Biochemist: What are the two sequences?

Structural biologist: The target is a CdiI immunity protein domain-containing protein from Alysiella filiformis: MFFTHLNDFFEMLNHPSVELDEWYLADFIEQNVDVLQSHQAFDILVQFVSYLLQHDYGDFEYEIRTIIAALKRQADTNEIFWTEVQQNQFNHYFQAA

The starting antibody Fv, with heavy (HC) and light (LC) chains each numbered sequentially, is: VH: QVQLQESGAELVRPGASVKLSCKASGYTFTSGYMNWVKQRPGQGLEWIGNINPSDGITNYNQKFKDKATLTVDKSSNTAYIQLSSPTSEDSAVYYCTRYRLNEQYWGQGTTLTVSA VL: DIQLTQSPALMSASPGEKVTMTCSASSSLSAIYWYQQKPRSSPKPWIYLTDNLASGVPARFSGSGSGTSYSLTISSMEAEDAATYYCQQVLSIVLTFGGGTKLELK

The predicted pose of the binder on its target:
């Protein structure tokens, strides 16, 4: 359900009359990332990086960076074998340097 | 107002190289990948590959790696697919497609006929 | 590459019948897309991210599934629903379509 909830989250952010409390992103992460098992977070992280190759979310770079960081922590591994294209996309948001 | 306008129908002989175009408007051309999809008459959809207009990096379906070459011209906001050594198996409708947020945009399709 | 297998390849339904078609993935996915295509027309986005209806899609359509098994359901068949339906995954570098399910009016 991560991508369904992600879609709902970004549609909410795009809505011109939505009032966001200060914890809107922390709540998303708690409900949709922190509840994942590590192997689920790993699979979702890889799929999300690949998904972002197709989908332009330029207005929400801060939210995407934060979600990717949370997924990376929840996956609890440094052994992610990116293709070059995936690695470049991941580095854009995660700032590994 | 995103629009993907594809080139007109083509009739070619086997072996004559052909290049189909997809002109994009209504968005920043370099902000996401352009995809190409093939559909033979009465057959399903096949993803050929995509290209990032900002840097020219391509990803191909292995089936089409030696058949299709994807390029872009940033100055004209146009994506291209070139088919090498066409055969009757290449007769199909070719679509360009793009994803933006939760939206998908499809060109109208270009019919390629490779006559024997 | 992630392969998508749609079943059945061909089906028919009478008006008012419930229709369910499936899309099976060769490896676990978190979401799937669906398209409707009628003859001589380009594919139309129909369901995105598993269960979200695209704009203009009638409420009788729904999507569901997770992991390797996904489905598209029409609660009550209408004549205009006769079409070919394709599933697609966009969660890997190489995008993949299913082979399609042709739905005919009986």
């Amino acid at each position: 359900m991560f991508f369904t909830h992600l879609n709902d989250f970004f549609e909410m952010l795009n809505h011109p009359s939505v009032e966001l409390d200060e914890w809107y992103l922390a709540d998303f992460i708690e409900q949709n990332v922190d509840v994942l098992q590590s192997h689920q977070a790993f699979d979702i992280l890889v799929q999300f990086v690949s998904y972002l190759l197709q989908h332009d979310y330029g207005d929400f770079e801060y939210e995407i960076r934060t979600i990717i960081a949370a997924l990376k922590r929840q996956a609890d591994t440094n052994e992610i074998f990116w293709t070059e294209v995936q690695q470049n996309q991941f580095n854009h948001y995660f700032q590994a340097a | 107002q995103v629009q993907l306008q594809e080139s007109g129908a083509e009739l070619v002989r086997p072996g004559a190289s052909v290049k189909l175009s997809c002109k994009a408007s209504g968005y920043t051309f370099t902000s996401g990948y352009m995809n190409w999809v093939k559909q033979r008459p009465g057959q399903g959809l096949e993803w050929i590959g995509n290209i990032n207009p900002s840097d020219g990096i391509t990803n191909y379906n292995q089936k089409f790696k030696d058949k299709a070459t994807l390029t872009v011209d940033k100055s004209s906001n146009t994506a291209y697919i070139q088919l090498s050594s066409p055969t009757s198996e290449d007769s199909a409708v070719y679509y360009c497609t793009r994803y933006r947020l939760n939206e998908q945009y499809w060109g109208q399709g270009t019919t390629l006929t490779v006559s024997a | 590459d992630i392969q998508l297998t749609q079943s059945p390849a061909l089906m028919s339904a009478s008006p008012g019948e419930k229709v369910t078609m499936t899309c099976s993935a060769s490896s676990s996915l978190s979401a799937i897309y669906w398209y409707q295509q009628k003859p001589r027309s380009s594919p139309k986005p129909w369901i995105y991210l598993t269960d979200n209806l695209a704009s203009g899609v009638p409420a009788r359509f729904s999507g569901s599934g997770s992991g390797t098994s996904y489905s598209l359901t029409i609660s009550s068949m209408e004549a205009e629903d006769a079409a070919t339906y394709y599933c697609q995954q966009v969660l890997s570098i190489v995008l993949t379509f299913g082979g399609g399910t042709k739905l005919e009016l009986k």

All structures and binding outcomes here are computed, not measured.

Biochemist: Where does it sit?

Structural biologist: Across helical target residues, including Phe3, Asn7, Glu11, Gln47, Tyr51 and Gln54, and the loop beginning at His55. This design is our first reference.

Biochemist: How would serine in place of LC Leu49, with arginine in place of LC Leu95, affect binding?

Structural biologist: Very negatively, the predictions say. Leu49 in CDR-L2 lies against the target's Phe3, Asn7 and Tyr51, and Leu95 in CDR-L3 against Gln54. The mutant has no reliable pose; both replacements plausibly sacrifice nonpolar packing.

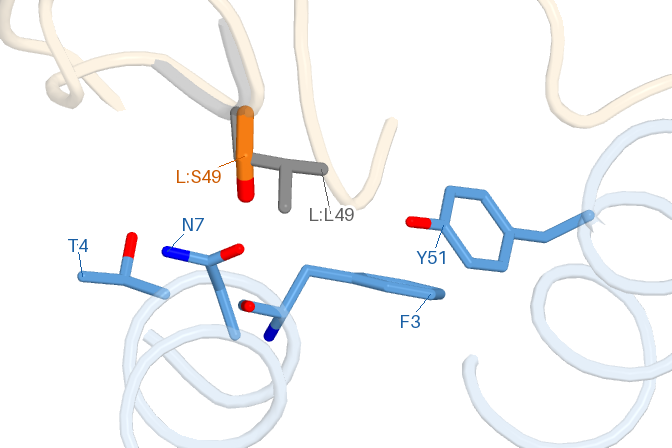
Serine in place of LC Leu49 near target Phe3, Asn7 and Tyr51, with the old side chain gray, the new orange and the target blue. Here and below, any dashes link polar atoms that lie close in one sampled model; the text follows the consensus of the predictions, so the two can differ.

Biochemist: Methionine in place of HC Tyr33, with tryptophan in place of LC Leu95, would impair recognition. True?

Structural biologist: True, as modelled. Tyr33 in CDR-H1 rests on the target's Leu53. No convincing pose emerges, so staying hydrophobic is apparently not enough.

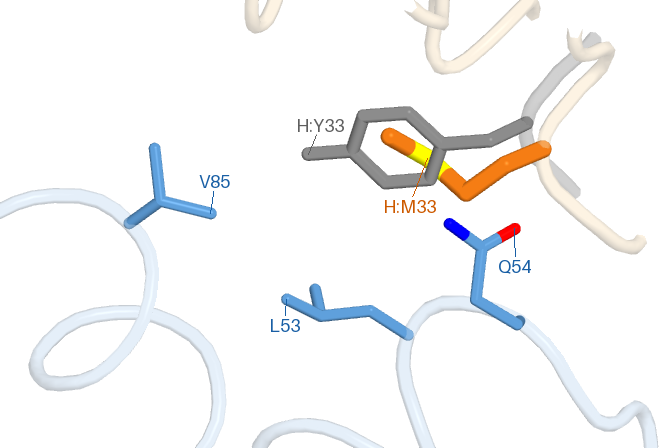
Methionine in place of HC Tyr33 near target Leu53, Gln54 and Val85.

Biochemist: How does serine in place of HC Asn102, with isoleucine in place of LC Ala31, fare?

Structural biologist: Better, by prediction, and this becomes the reference. Ser102 in CDR-H3 keeps the hydrogen bonds to the target's Asn7 and Glu11, while Ile31 in CDR-L1 offers Phe3 a larger nonpolar surface. The pose shifts: HC Arg100 takes over from HC Tyr99 against His55, and HC Ser31 releases Asp56. Either replacement could be responsible.

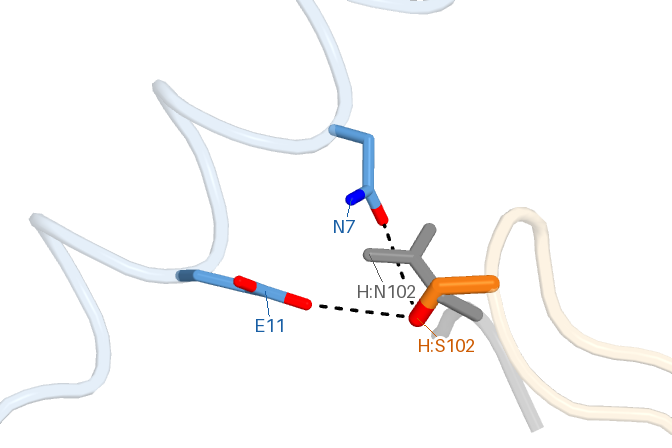
Serine in place of HC Asn102 near target Asn7 and Glu11.

Biochemist: With threonine in place of LC Ser30 and asparagine in place of LC Ser92, binding stays about equal. True or false?

Structural biologist: False; predicted binding is far worse. Ser30 touches the target's Phe3 and hydrogen-bonds to Gln47, whereas Ser92 only grazes Ser50 and Gln54. The mutant's placement is uncertain; threonine's extra methyl may crowd Ser30's niche.

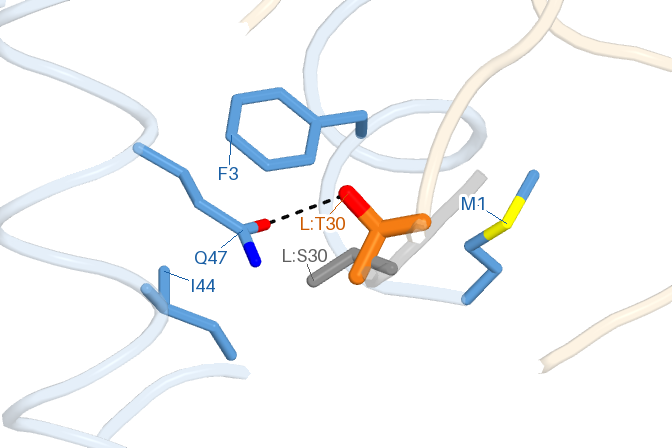
Threonine in place of LC Ser30 near target Phe3, Ile44 and Gln47.

Biochemist: Where does histidine in place of both HC Leu101 and LC Leu95 stand?

Structural biologist: Far behind the reference, computationally. Leu101 in CDR-H3 nestles against the target's Leu6, Asn7 and Tyr51. Polar rings may substitute poorly for these leucines, though there is no dependable pose to inspect.

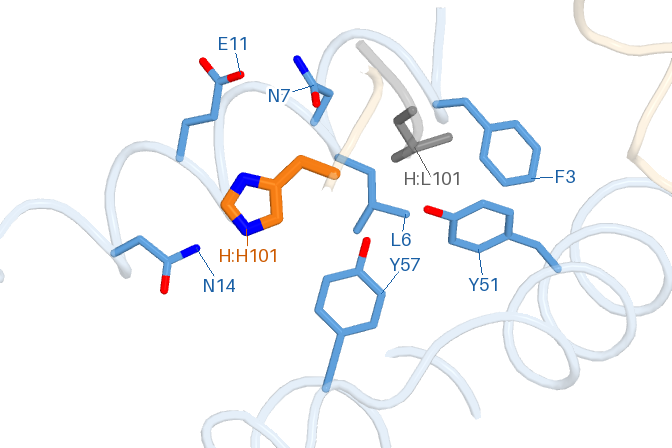
Histidine in place of HC Leu101 near target Leu6, Asn7 and Tyr51.

Biochemist: Would alanine in place of LC Val90, with phenylalanine in place of LC Ser92, bind less well?

Structural biologist: Yes, much less well in the model. Alanine loses valine's slight contact with the target's Tyr51, and phenylalanine only skims Ser50, Gln54 and Gln86. HC Ser102 loses its bond to Glu11, and LC Ile93 leaves Thr83 and Gln86, suggesting that reshaping CDR-L3 disturbs contacts elsewhere.

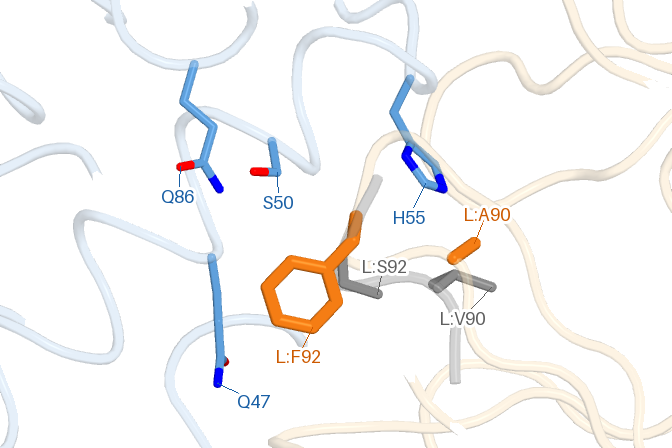
Phenylalanine in place of LC Ser92 and alanine in place of LC Val90 near target Gln47, Ser50, His55 and Gln86.

Biochemist: What is the impact of asparagine in place of LC Leu49, with histidine in place of LC Leu91?

Structural biologist: Strongly negative, by prediction. Both leucines flank the target's Phe3, with Leu49 also reaching Asn7 and Leu91 reaching Gln47. No clear pose results; that exposed ring probably prefers nonpolar neighbours.

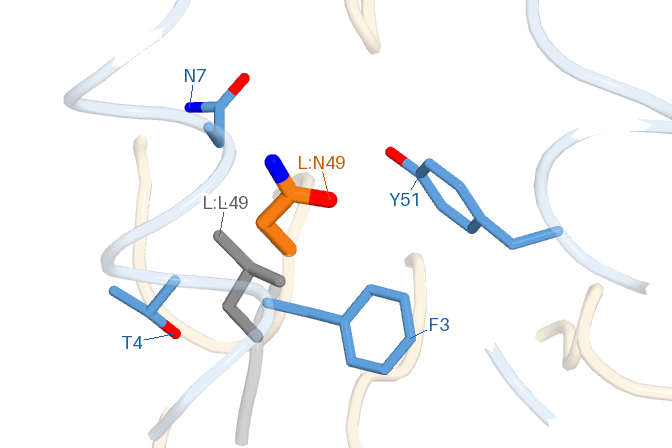
Asparagine in place of LC Leu49 near target Phe3, Asn7 and Tyr51.

Biochemist: Valine in place of HC Gly32, with aspartate in place of HC Tyr33, would impair recognition. True?

Structural biologist: True, severely, as computed. Gly32 brushes the target's Gln54 and His55, while Tyr33 lies against and hydrogen-bonds to Leu53 and Gln54. The prediction cannot place the mutant. Valine may strain the loop, and aspartate lacks the ring's packing surface.

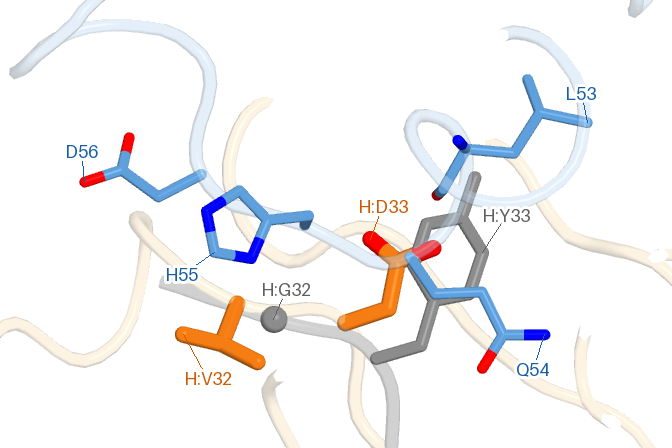
Aspartate in place of HC Tyr33 and valine in place of HC Gly32 near target Leu53, Gln54, His55 and Asp56.

Biochemist: How does threonine in place of LC Ser30, with aspartate in place of LC Leu95, fare?

Structural biologist: Far worse in the predictions, with no trustworthy pose. Threonine again alters the partner of the target's Gln47, and aspartate puts a charge where leucine covers Gln54. Either could be costly.

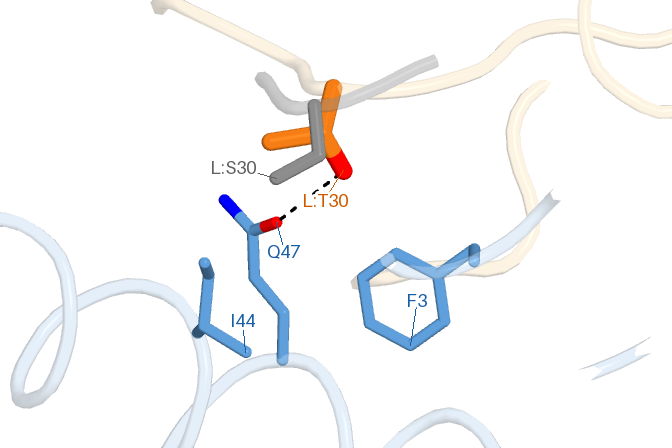
Threonine in place of LC Ser30 near target Phe3, Ile44 and Gln47.

Biochemist: With isoleucine in place of HC Glu103 and asparagine in place of LC Ser92, binding is about equal. True or false?

Structural biologist: False; it is predicted to bind better and becomes the reference. Position 103 makes no lasting target contact either way, and Asn92 adds just a light touch on Leu53. But the pose shifts: HC Arg98 forms a salt bridge with the target's Asp56, HC Ser31 regains its bond there, and HC Tyr33 loses packing against Leu53 and Gln54. Removing a negative charge may suit this acidic target. Asn92 is tolerated here, casting suspicion on Thr30 in their earlier pairing.

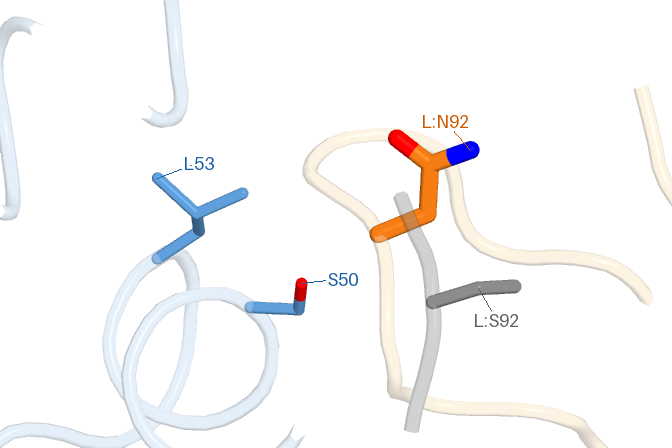
Asparagine in place of LC Ser92 near target Ser50 and Leu53.

Biochemist: Where does phenylalanine in place of LC Leu49, with histidine in place of LC Leu95, stand?

Structural biologist: Far behind, as modelled, and without a settled pose. Leucine's shape may matter beside the target's Phe3, Asn7 and Tyr51, but losing Leu95 could equally explain it.

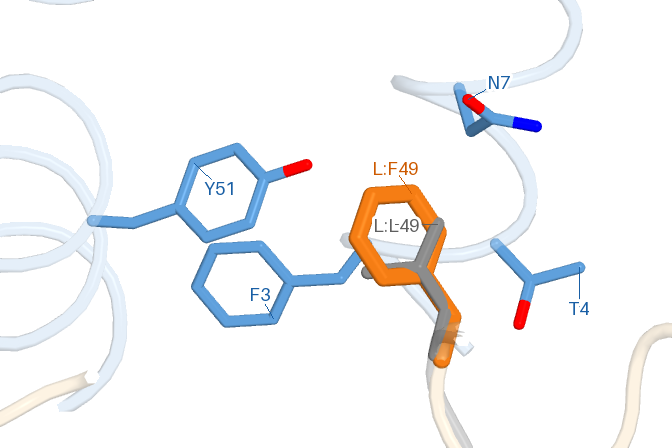
Phenylalanine in place of LC Leu49 near target Phe3, Asn7 and Tyr51.

Biochemist: Would aspartate in place of LC Tyr33, with leucine in place of LC Asn52, bind less well?

Structural biologist: No, it is expected to bind better, and becomes the reference. Asp33 gives up tyrosine's hydrogen bond to the target's His55, Leu52 only grazes Thr4 and Asn7 as asparagine does, and LC Leu49 loses Tyr51. These contacts don't explain the gain.

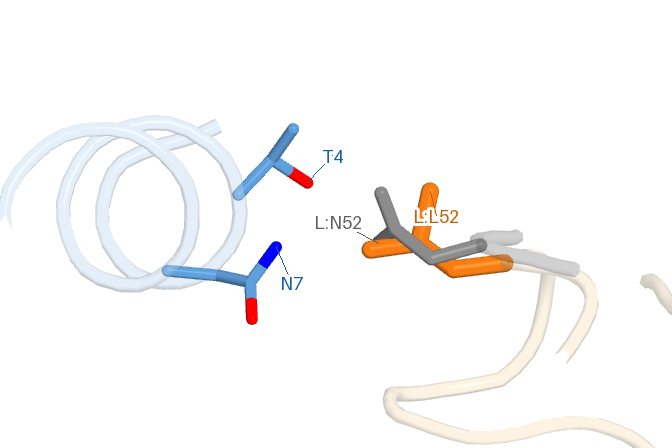
Leucine in place of LC Asn52 near target Thr4 and Asn7.

Biochemist: How would isoleucine in place of HC Leu101, with tyrosine in place of LC Val94, affect binding?

Structural biologist: Very negatively, according to the model. Leu101 now sits against the target's Asn14, Tyr57 and Phe60, its backbone bonded to Asp56's; Val94 hardly reaches Gln54. With no credible pose, I can only suspect isoleucine's branching or tyrosine's bulk.

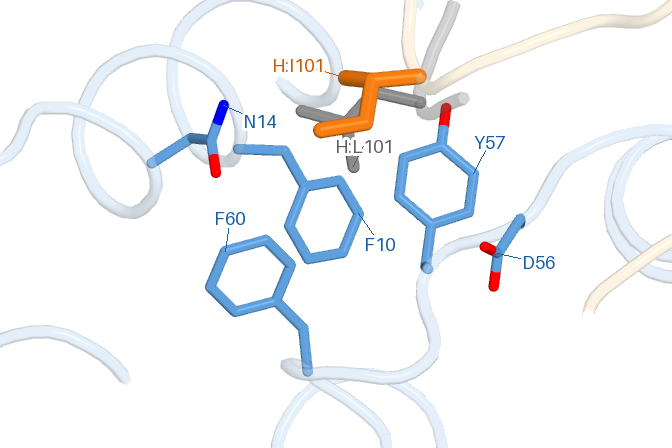
Isoleucine in place of HC Leu101 near target Asn14, Asp56, Tyr57 and Phe60.

Biochemist: Phenylalanine in place of HC Tyr99, with glutamate in place of LC Leu91, would impair recognition. True?

Structural biologist: True, and greatly, by prediction. Tyr99 contacts the target's Gln54 and His55, and Leu91 contacts Gln47 and Tyr51. The mutant moves away: Phe99 meets Arg65, Glu91 skims Tyr62, and LC Leu95 leaves Gln54. Burying glutamate in the original site may be too costly, though the missing hydroxyl could also matter.

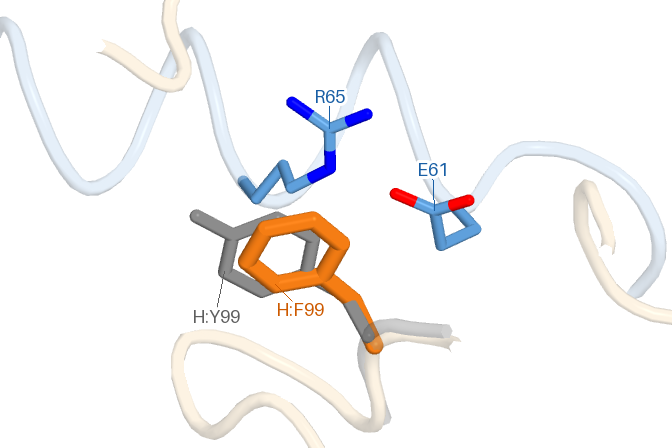
Phenylalanine in place of HC Tyr99 near target Glu61 and Arg65.

Biochemist: How does tyrosine in place of HC Arg100, with proline in place of HC Ser102, fare?

Structural biologist: Far worse, computationally, with the pose unresolved. Arg100 bonds to the target's Asp56 backbone and forms a salt bridge with Asp59; Ser102 hydrogen-bonds to Asn7, Tyr51 and Tyr57. Tyrosine lacks the charge and proline the hydroxyl, presumably dismantling that network.

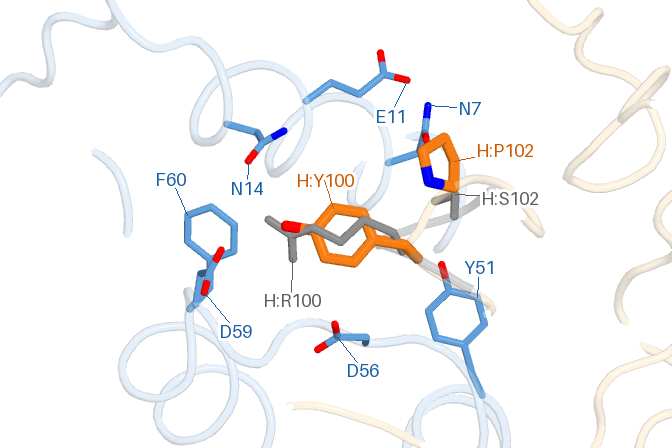
Tyrosine in place of HC Arg100 and proline in place of HC Ser102 near target Asn7, Tyr51, Asp56 and Asp59.

Biochemist: With aspartate in place of HC Asn50 and lysine in place of HC Arg100, binding is about equal. True or false?

Structural biologist: False; predicted binding is worse. Asp50 in CDR-H2 gains a hydrogen bond to the target's Gln54, and Lys100 forms salt bridges with Asp56 and Asp59 but loses arginine's backbone bond. That loss, or burying aspartate, may outweigh the gains.

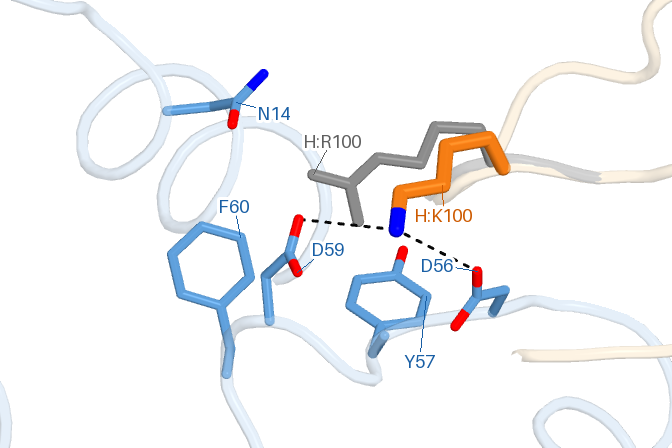
Lysine in place of HC Arg100 near target Asp56 and Asp59.

Biochemist: Which design is best overall?

Structural biologist: The one carrying HC Ser102 and Ile103 with LC Ile31, Asp33, Leu52 and Asn92, predicted to bind far better than the start, with a confidently modelled interface: VH: QVQLQESGAELVRPGASVKLSCKASGYTFTSGYMNWVKQRPGQGLEWIGNINPSDGITNYNQKFKDKATLTVDKSSNTAYIQLSSPTSEDSAVYYCTRYRLSIQYWGQGTTLTVSA VL: DIQLTQSPALMSASPGEKVTMTCSASSSLSIIDWYQQKPRSSPKPWIYLTDLLASGVPARFSGSGSGTSYSLTISSMEAEDAATYYCQQVLNIVLTFGGGTKLELK

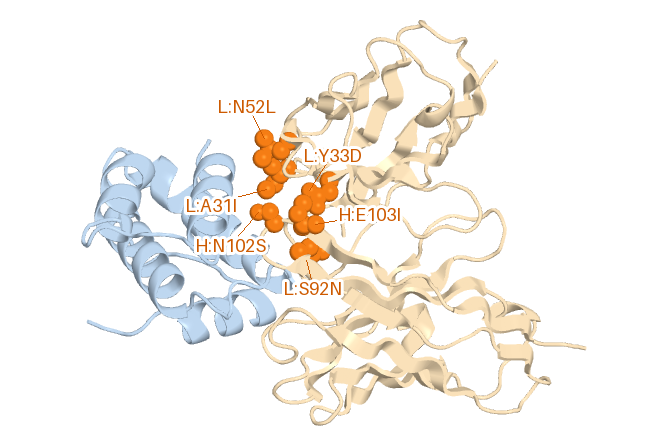
The final complex, with the target pale blue, the binder pale orange and side chains that differ from the start as orange spheres.

Biochemist: What does this target want from a binder?

Structural biologist: The predictions favor aliphatic side chains at LC 31, 49, 90 and 91 against the target's Phe3 and Tyr51, and at LC 93 and 95 against Leu53, Val85 and Gln54. Along the target's loop, they favor HC Arg98 and Arg100 for Asp56 and Asp59, HC Tyr99 beside His55, and HC Leu101 against Tyr57 and Phe60. Small hydrogen-bonding residues complete the interface: LC Ser30 for Gln47, HC Asn35 for Gln54, and HC Ser102 for Asn7, Tyr51 and Tyr57.

They disfavor polar, charged or aromatic replacements of the contacting leucines, and even conservative ones at LC Ser30, HC Arg100 and HC Leu101. Since replacements always come in pairs, each individual preference remains an inference.